A binder for this site on the bacterial arsenite efflux transporter metallochaperone ArsD has to cover a nonpolar patch of leucine, valine, proline and glycine while accommodating both acidic and basic side chains around it.

Target sequence: MATVEIYDPAMCCSTGVCGPSVDPALAQFSADVDWLGTAGVEVHRFGLSSEPGKFVENTEVGALLKDKGEEALPAVFVDGALRTTGRYPTRLELAEWTGAETERPGLPAAEQAESGGGCCAPGEC

Starting minibinder sequence: SPEMRRLFMRIKEEVKREILRVAKLKEIKIFPFRDENGDIKLLIFLKEDSEKLYRDIRRIERKYVRKYPELKSFFPAVEEPQ

Here is the predicted structure of the unmutated complex.
Amino acid sequence: MATVEIYDPAMCCSTGVCGPSVDPALAQFSADVDWLGTAGVEVHRFGLSSEPGKFVENTEVGALLKDKGEEALPAVFVDGALRTTGRYPTRLELAEWTGAETERPGLPAAEQAESGGGCCAPGEC
Amino acid sequence: SPEMRRLFMRIKEEVKREILRVAKLKEIKIFPFRDENGDIKLLIFLKEDSEKLYRDIRRIERKYVRKYPELKSFFPAVEEPQ
Repeated sequence: MATVEIYDPAMCCSTGVCGPSVDPALAQFSADVDWLGTAGVEVHRFGLSSEPGKFVENTEVGALLKDKGEEALPAVFVDGALRTTGRYPTRLELAEWTGAETERPGLPAAEQAESGGGCCAPGEC
Repeated sequence: SPEMRRLFMRIKEEVKREILRVAKLKEIKIFPFRDENGDIKLLIFLKEDSEKLYRDIRRIERKYVRKYPELKSFFPAVEEPQ
């Protein structure tokens, strides 16, 4: 069983703006993490704002922060090996590294039949 | 904002200089960041687990938290040896 560790940037530090803004890439990655969990992959996410000590305890993460600063984040490890820095991996990359099965390559959260169907009813939206 | 980035660097450099002087270190790495409330925190990378060093850092923390309303706290932590 694979283990994925994700070191997320501080929301305010990474953009310089904290607030209600929604980033579609973050939403997509959140769905990919949920998918990994359903596939039996153990996933741990650490936020810089809430768990800064985790970023020092992992000396590879600490070195990344010292070298690149916040541009090193997010940092993603699979089974203890650093796979990506400065970006979130794709579902295909996650599947490749973890061995998790994907039913529809490239479109994990967008199961073609689920288009927000309940909201598409004209009178209901 | 440009003013916020300038404040980041000023706090970081002042704190770094003071820690190096008080603790008689040749180098130290400090990573400033903002938490979810917008407050500034400093992640301080230590190479040794020393009670004296932590006490020095806590004293400096109280000084600078009082000086800069935007600064919330230091987070000193020892790196694992490689």

All structures and binding outcomes described here were computed, and none was measured in an experiment.

The 82-residue binder initially met the target with its β-strands. Strand 1 presented K29, F31 and F33, strand 2 presented L43 and F45, and strand 3 presented F75 and A77. Each variant was compared with the incumbent, the best design up to that round, and its substitutions were carried forward only if it ranked higher.

## Round 1: F45L

F45L, on strand 2, gave a large predicted loss of binding. The phenylalanine had rested against target V56, G62, L65 and K66, whereas the leucine variant could not be placed reliably on the target. Glycine leaves a helix surface exposed, and a broad ring may cover the area around G62 better than a smaller, branched side chain.

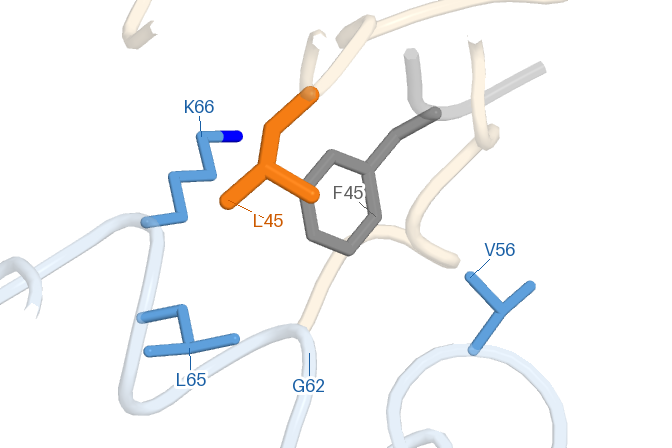
F45L near target V56, G62, L65 and K66, with the old side chain in gray, the new one in orange and target residues in blue. These views use one predicted model apiece and draw its polar contacts as dashes; the text goes by what most predictions agree on, which may be fewer bonds.

## Round 2: K29D

K29D, on strand 1, was predicted to improve binding greatly and became the incumbent. The binder's lysine had lain against target K66, and aspartate kept that contact while adding a salt bridge. Exchanging like charges for an attractive pair probably explained the gain. Elsewhere, binder F33 reached target A10, while F31 lost target L48 and F45 lost target L65.

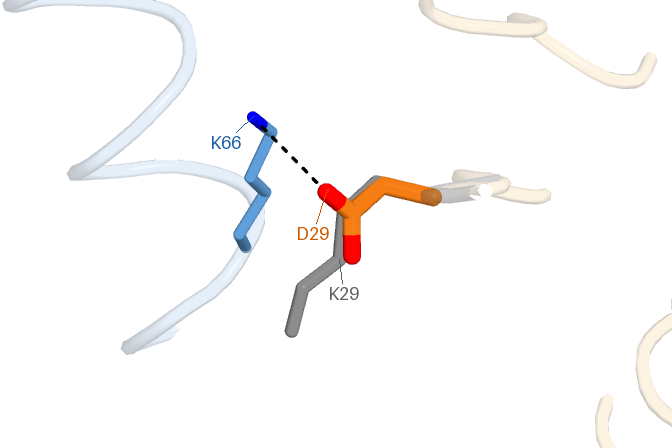
K29D beside target K66, with the old binder superimposed on the new pose.

## Round 3: F33I

The strand 1 substitution F33I was predicted to be deleterious. Phenylalanine had spanned target A10 and L48, but isoleucine reached only L48, and binder E80 now lay near the like charge of target E57. Hydrophobic character alone seemed insufficient without the reach of the ring.

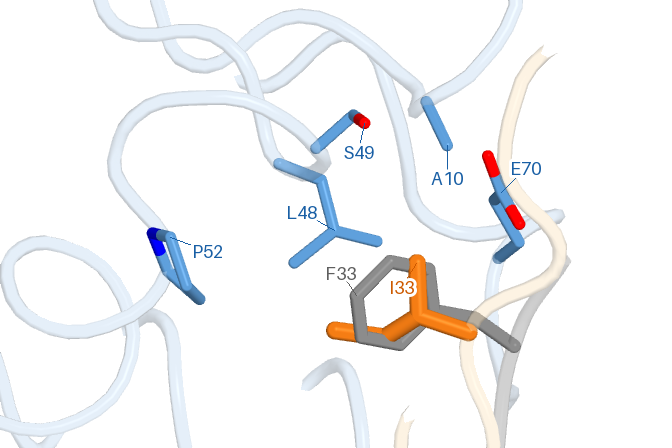
F33I with target A10, L48, S49, P52 and E70.

## Round 4: F31V

F31V, also on strand 1, produced a predicted gain and was retained alongside K29D. The ring had touched target L65, G69 and E70, while valine sat against L65 and K66. Target E70 instead met binder F33 and formed a backbone hydrogen bond with binder R34, suggesting that the smaller residue let the strand settle more favorably.

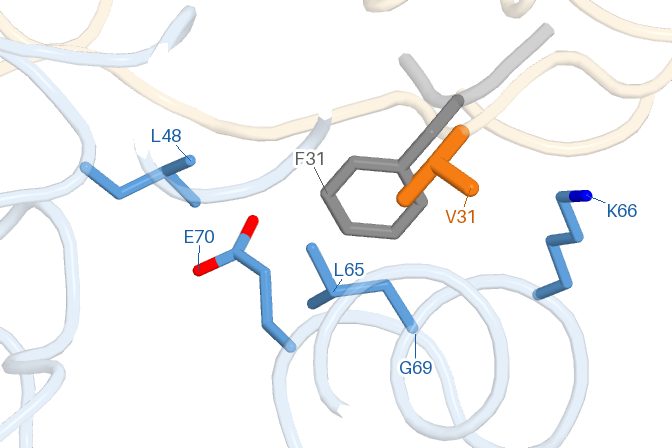
F31V among target L48, L65, K66, G69 and E70.

## Round 5: V31E/A77I

The V31E/A77I variant was expected to be a much weaker binder. In the incumbent, V31 contacted target L65 and K66, and A77 on strand 3 contacted target V56; the variant yielded no dependable binding geometry. A carboxylate beside leucine or crowding by isoleucine could have been responsible, but their effects were not separated.

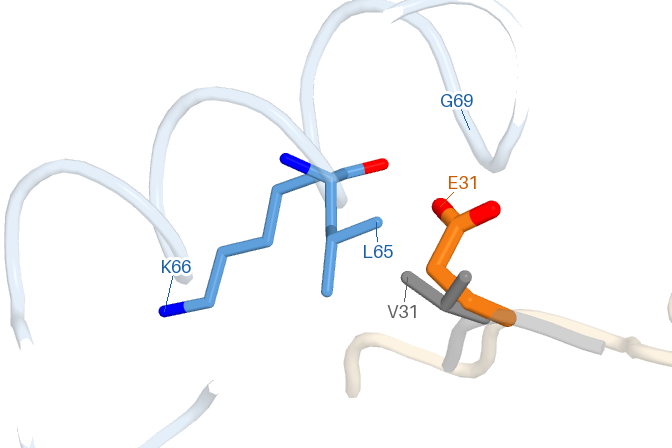
V31E near target L65, K66 and G69.

## Round 6: L43F

A large predicted loss followed L43F on strand 2. Leucine had contacted target V56, and phenylalanine extended to L48 and P52 as well. The added contacts did not explain the loss, although a rigid ring might fit poorly in a space suited to leucine.

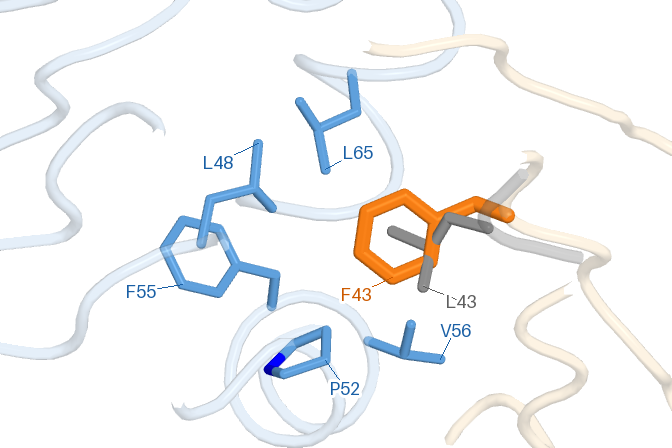
L43F facing target L48, P52, F55, V56 and L65.

## Round 7: E79T

E79T, in the binder's C-terminal loop, was predicted to impair binding. Glutamate had formed a salt bridge with target K66, whereas threonine only grazed target V56. Binder K47 was no longer close to the like charge of K66, but any relief apparently failed to make up for the missing ion pair.

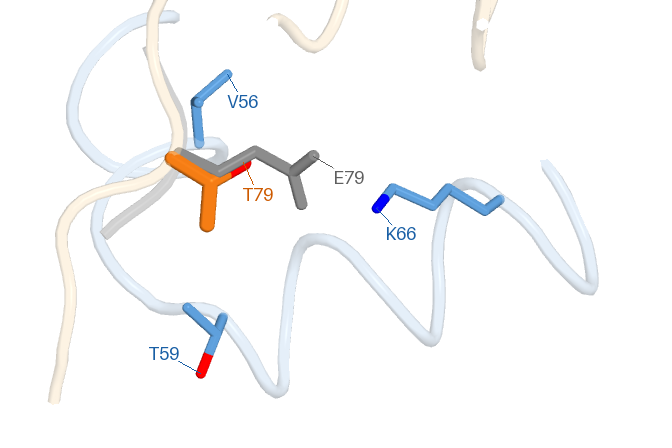
E79T with target V56, T59 and K66.

## Round 8: E80A

At the next loop position, E80A was predicted to be neutral, and the incumbent stood. Glutamate had lain against target E57, while alanine made only marginal contact with V56, E57 and T59. The contact between the acidic side chains thus appeared to contribute little overall.

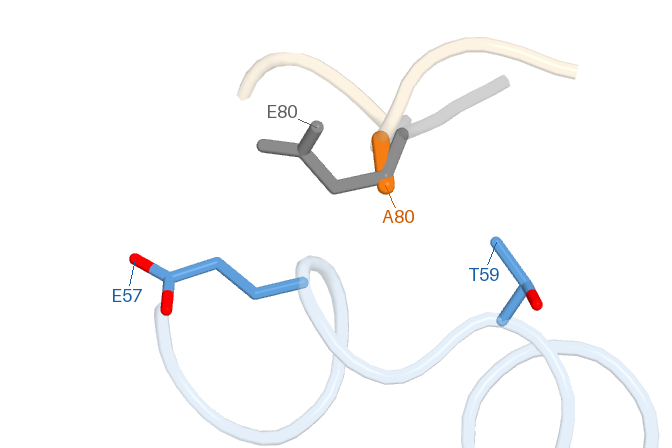
E80A beside target E57 and T59.

## Round 9: E80R

Reversing the same charge with E80R left predicted binding essentially unchanged. Arginine contacted target E57, as glutamate had. Although the charges were now complementary, no salt bridge appeared, and solvent exposure may have weakened any attraction.

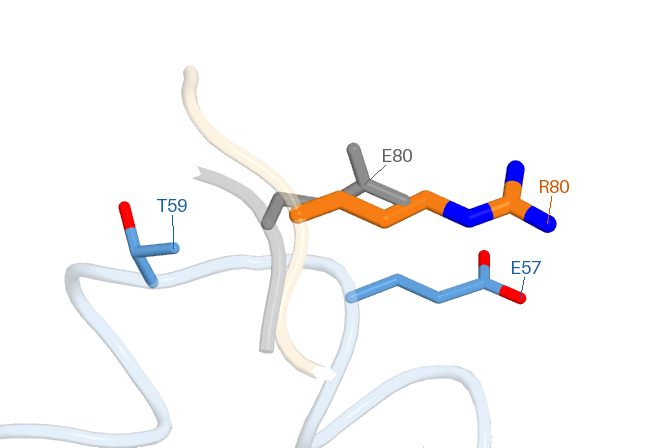
E80R beside target E57 and T59.

## Round 10: F45G

F45G was predicted to be strongly deleterious. It removed the ring that had covered target V56, G62 and K66, and no reliable complex emerged. Glycine can also destabilize a β-strand, but the similar result with leucine pointed to a need for the large aromatic side chain itself.

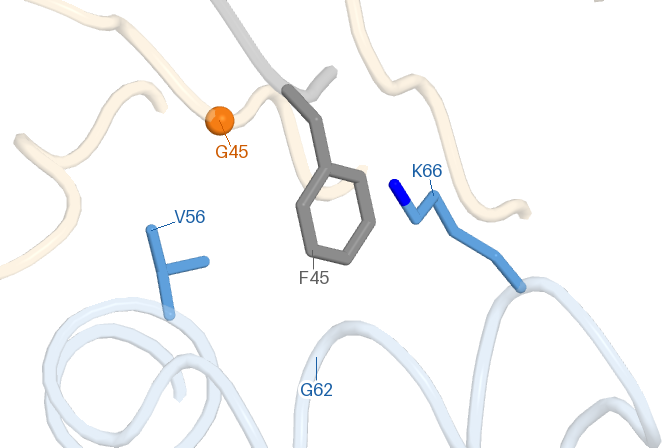
F45G opposite target V56, G62 and K66.

## Round 11: E80K

E80K brought no appreciable predicted gain or loss and was not kept. Lysine lay against target T59 in place of the contact that glutamate had made with E57. As with arginine, a positive charge at this loop position seemed to offer no advantage.

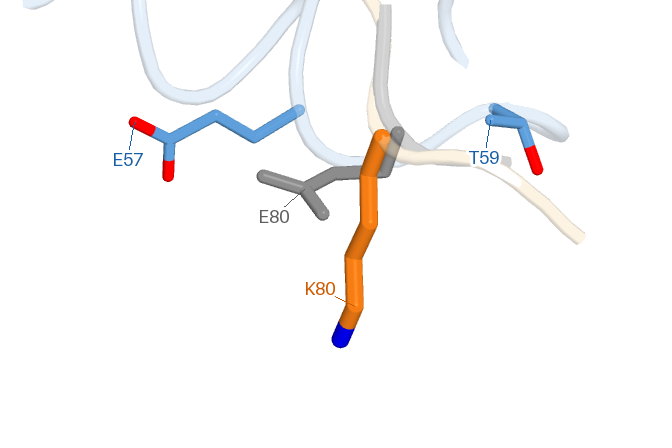
E80K beside target E57 and T59.

## Round 12: F33N

F33N was predicted to impair binding severely. Asparagine preserved the contacts with target L48 and E70 but lost A10. Both replacements tried for F33 had given up A10, and the greater penalty here may have reflected the added cost of placing a polar amide against leucine.

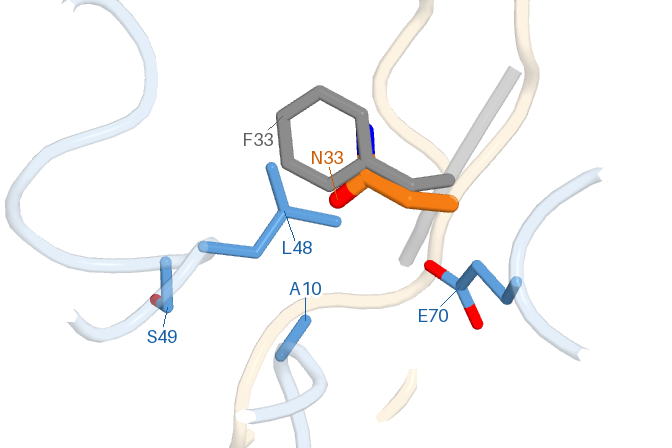
F33N with target A10, L48, S49 and E70.

## Round 13: E80P

E80P was predicted to be beneficial and joined K29D/F31V in the incumbent. Proline maintained the contact with target E57 and added T59. Because alanine, arginine and lysine had all been neutral, removal of the negative charge was an unlikely explanation. More plausibly, the proline ring restricted the loop to a shape that suited the target surface.

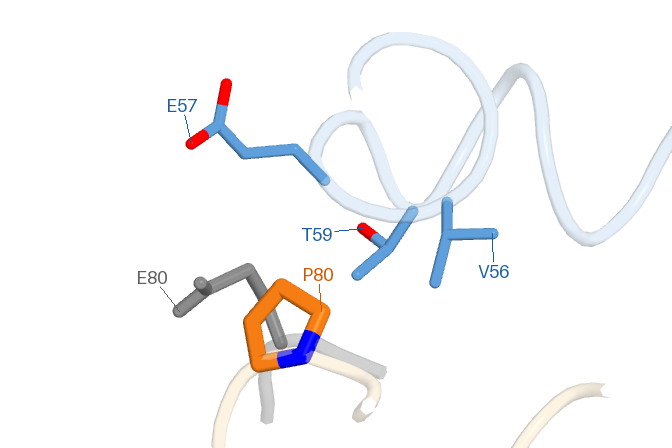
E80P near target V56, E57 and T59.

## Round 14: L43F

On the incumbent containing P80, L43F again gave a predicted loss, though less severe than before. The ring touched target L48, P52 and F55 in addition to V56. Binder V31 gained target G69 and P80 gained V56, but binder F45 lost V56. Extra bulk at position 43 may therefore have disturbed its neighbor on the strand.

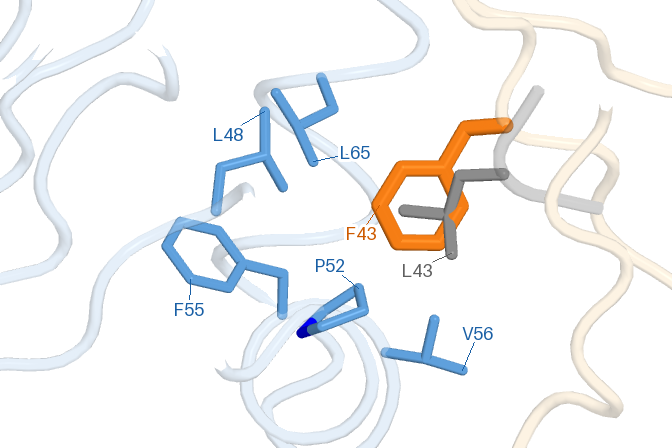
L43F facing target L48, P52, F55, V56 and L65.

## Round 15: F75A/A77W

Together, the strand 3 substitutions F75A/A77W were predicted to be neutral and were not adopted. Alanine at 75 kept target P52 but lost G53, while tryptophan at 77 extended from V56 to both P52 and G53. The new ring may have compensated for the old one by covering the same surface, although neither substitution was examined alone.

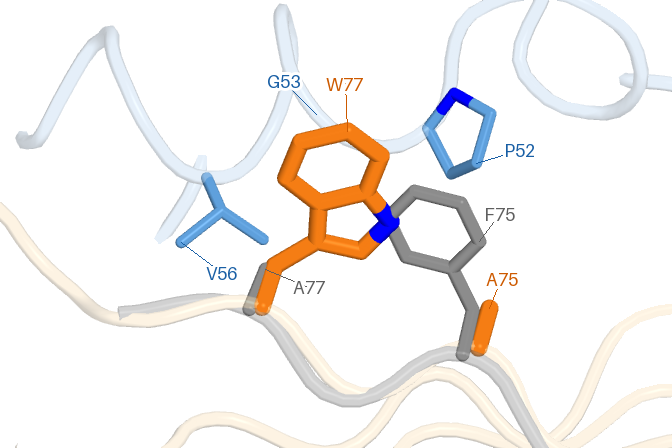
F75A/A77W with target P52, G53 and V56.

## Round 16: E36N

The loop substitution E36N made little difference to predicted binding, so E36 remained. Glutamate had only brushed target M11 and S49, whereas asparagine formed a backbone hydrogen bond with S49. Meanwhile, the backbone hydrogen bond between binder R34 and target E70 disappeared, possibly cancelling any benefit.

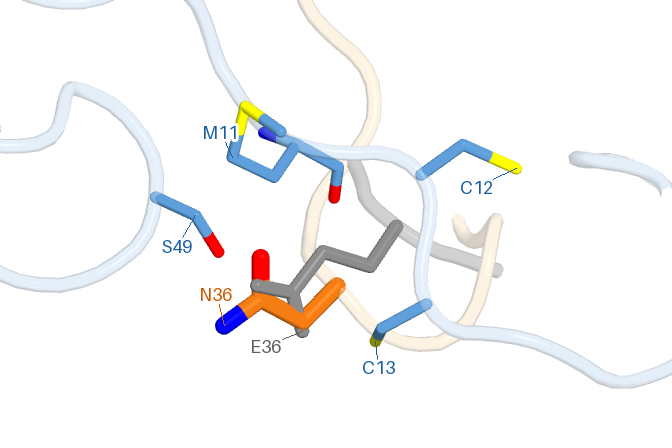
E36N near target M11, C12, C13 and S49.

## Round 17: F8K/F75E

The F8K/F75E variant was expected to be a stronger binder and became the incumbent. On helix 1, F8 had scarcely reached target E70, but lysine formed a salt bridge with it. On strand 3, E75 retained target P52 while losing G53, and elsewhere binder V31 gained target G69. The new ion pair was a plausible contributor, but the gain could be assigned only to both substitutions together.

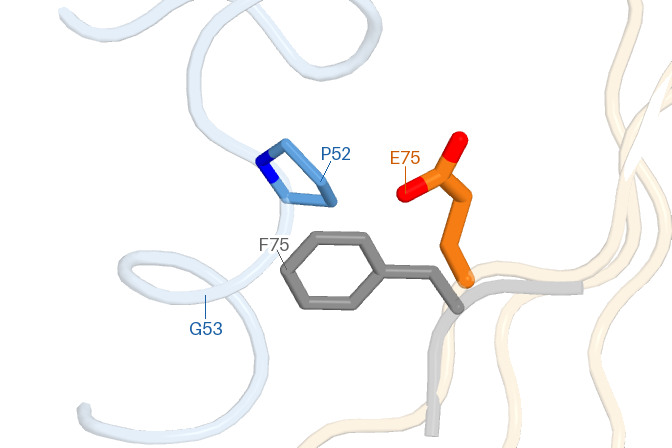
F75E beside target P52 and G53.

## Round 18: L43W

L43W resulted in a large predicted loss. Tryptophan spread beyond target V56 to L48, P52, F55 and L65. Although binder P80 gained contact with target V56, binder F45 and E79 both lost it, and E75 lost target P52. As with phenylalanine, the larger side chain probably fitted poorly, here at the expense of surrounding contacts.

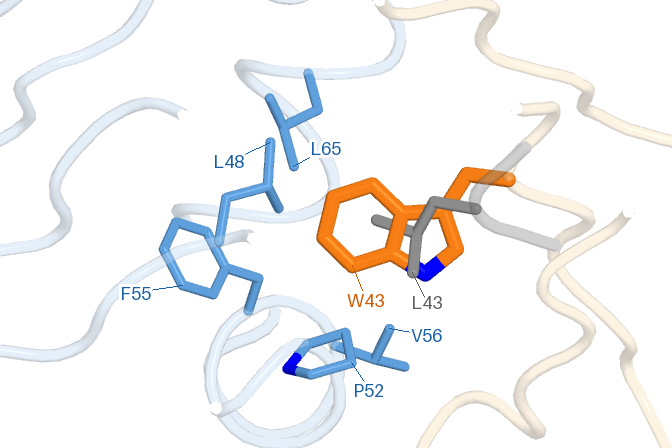
L43W facing target L48, P52, F55, V56 and L65.

The best design overall was the round 17 variant, which carried F8K/K29D/F31V/F75E/E80P. Its interface was modelled with confidence, and it was expected to be a much stronger binder than the starting design.

Final minibinder sequence: SPEMRRLKMRIKEEVKREILRVAKLKEIDIVPFRDENGDIKLLIFLKEDSEKLYRDIRRIERKYVRKYPELKSFEPAVEPPQ

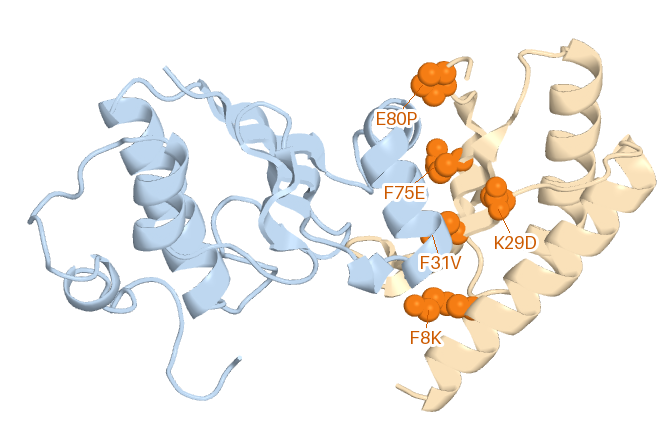
The final complex, with the target in pale blue, the binder in pale orange and side chains that differ from the start as orange spheres.

For this target, the predictions favored a nonpolar strand surface with side chains sized to each position. Phenylalanine was preferred at binder position 45, over target V56, G62 and K66, and at position 33, against target A10, L48 and E70. Smaller aliphatic residues were preferred beside them: valine at 31 near target L65, and leucine at 43 against target V56. Shrinking F33 or F45, or placing an aromatic ring at 43, was consistently disfavored, even when the new residue touched more of the target. The combination V31E/A77I was also one to avoid.

Around this center, the predictions favored acidic residues at binder positions 29 and 79, both paired with target K66, and proline at 80, where charge mattered little. Lysine at 8, opposite target E70, was favored in combination with glutamate at 75, a position that did not appear to require an aromatic ring.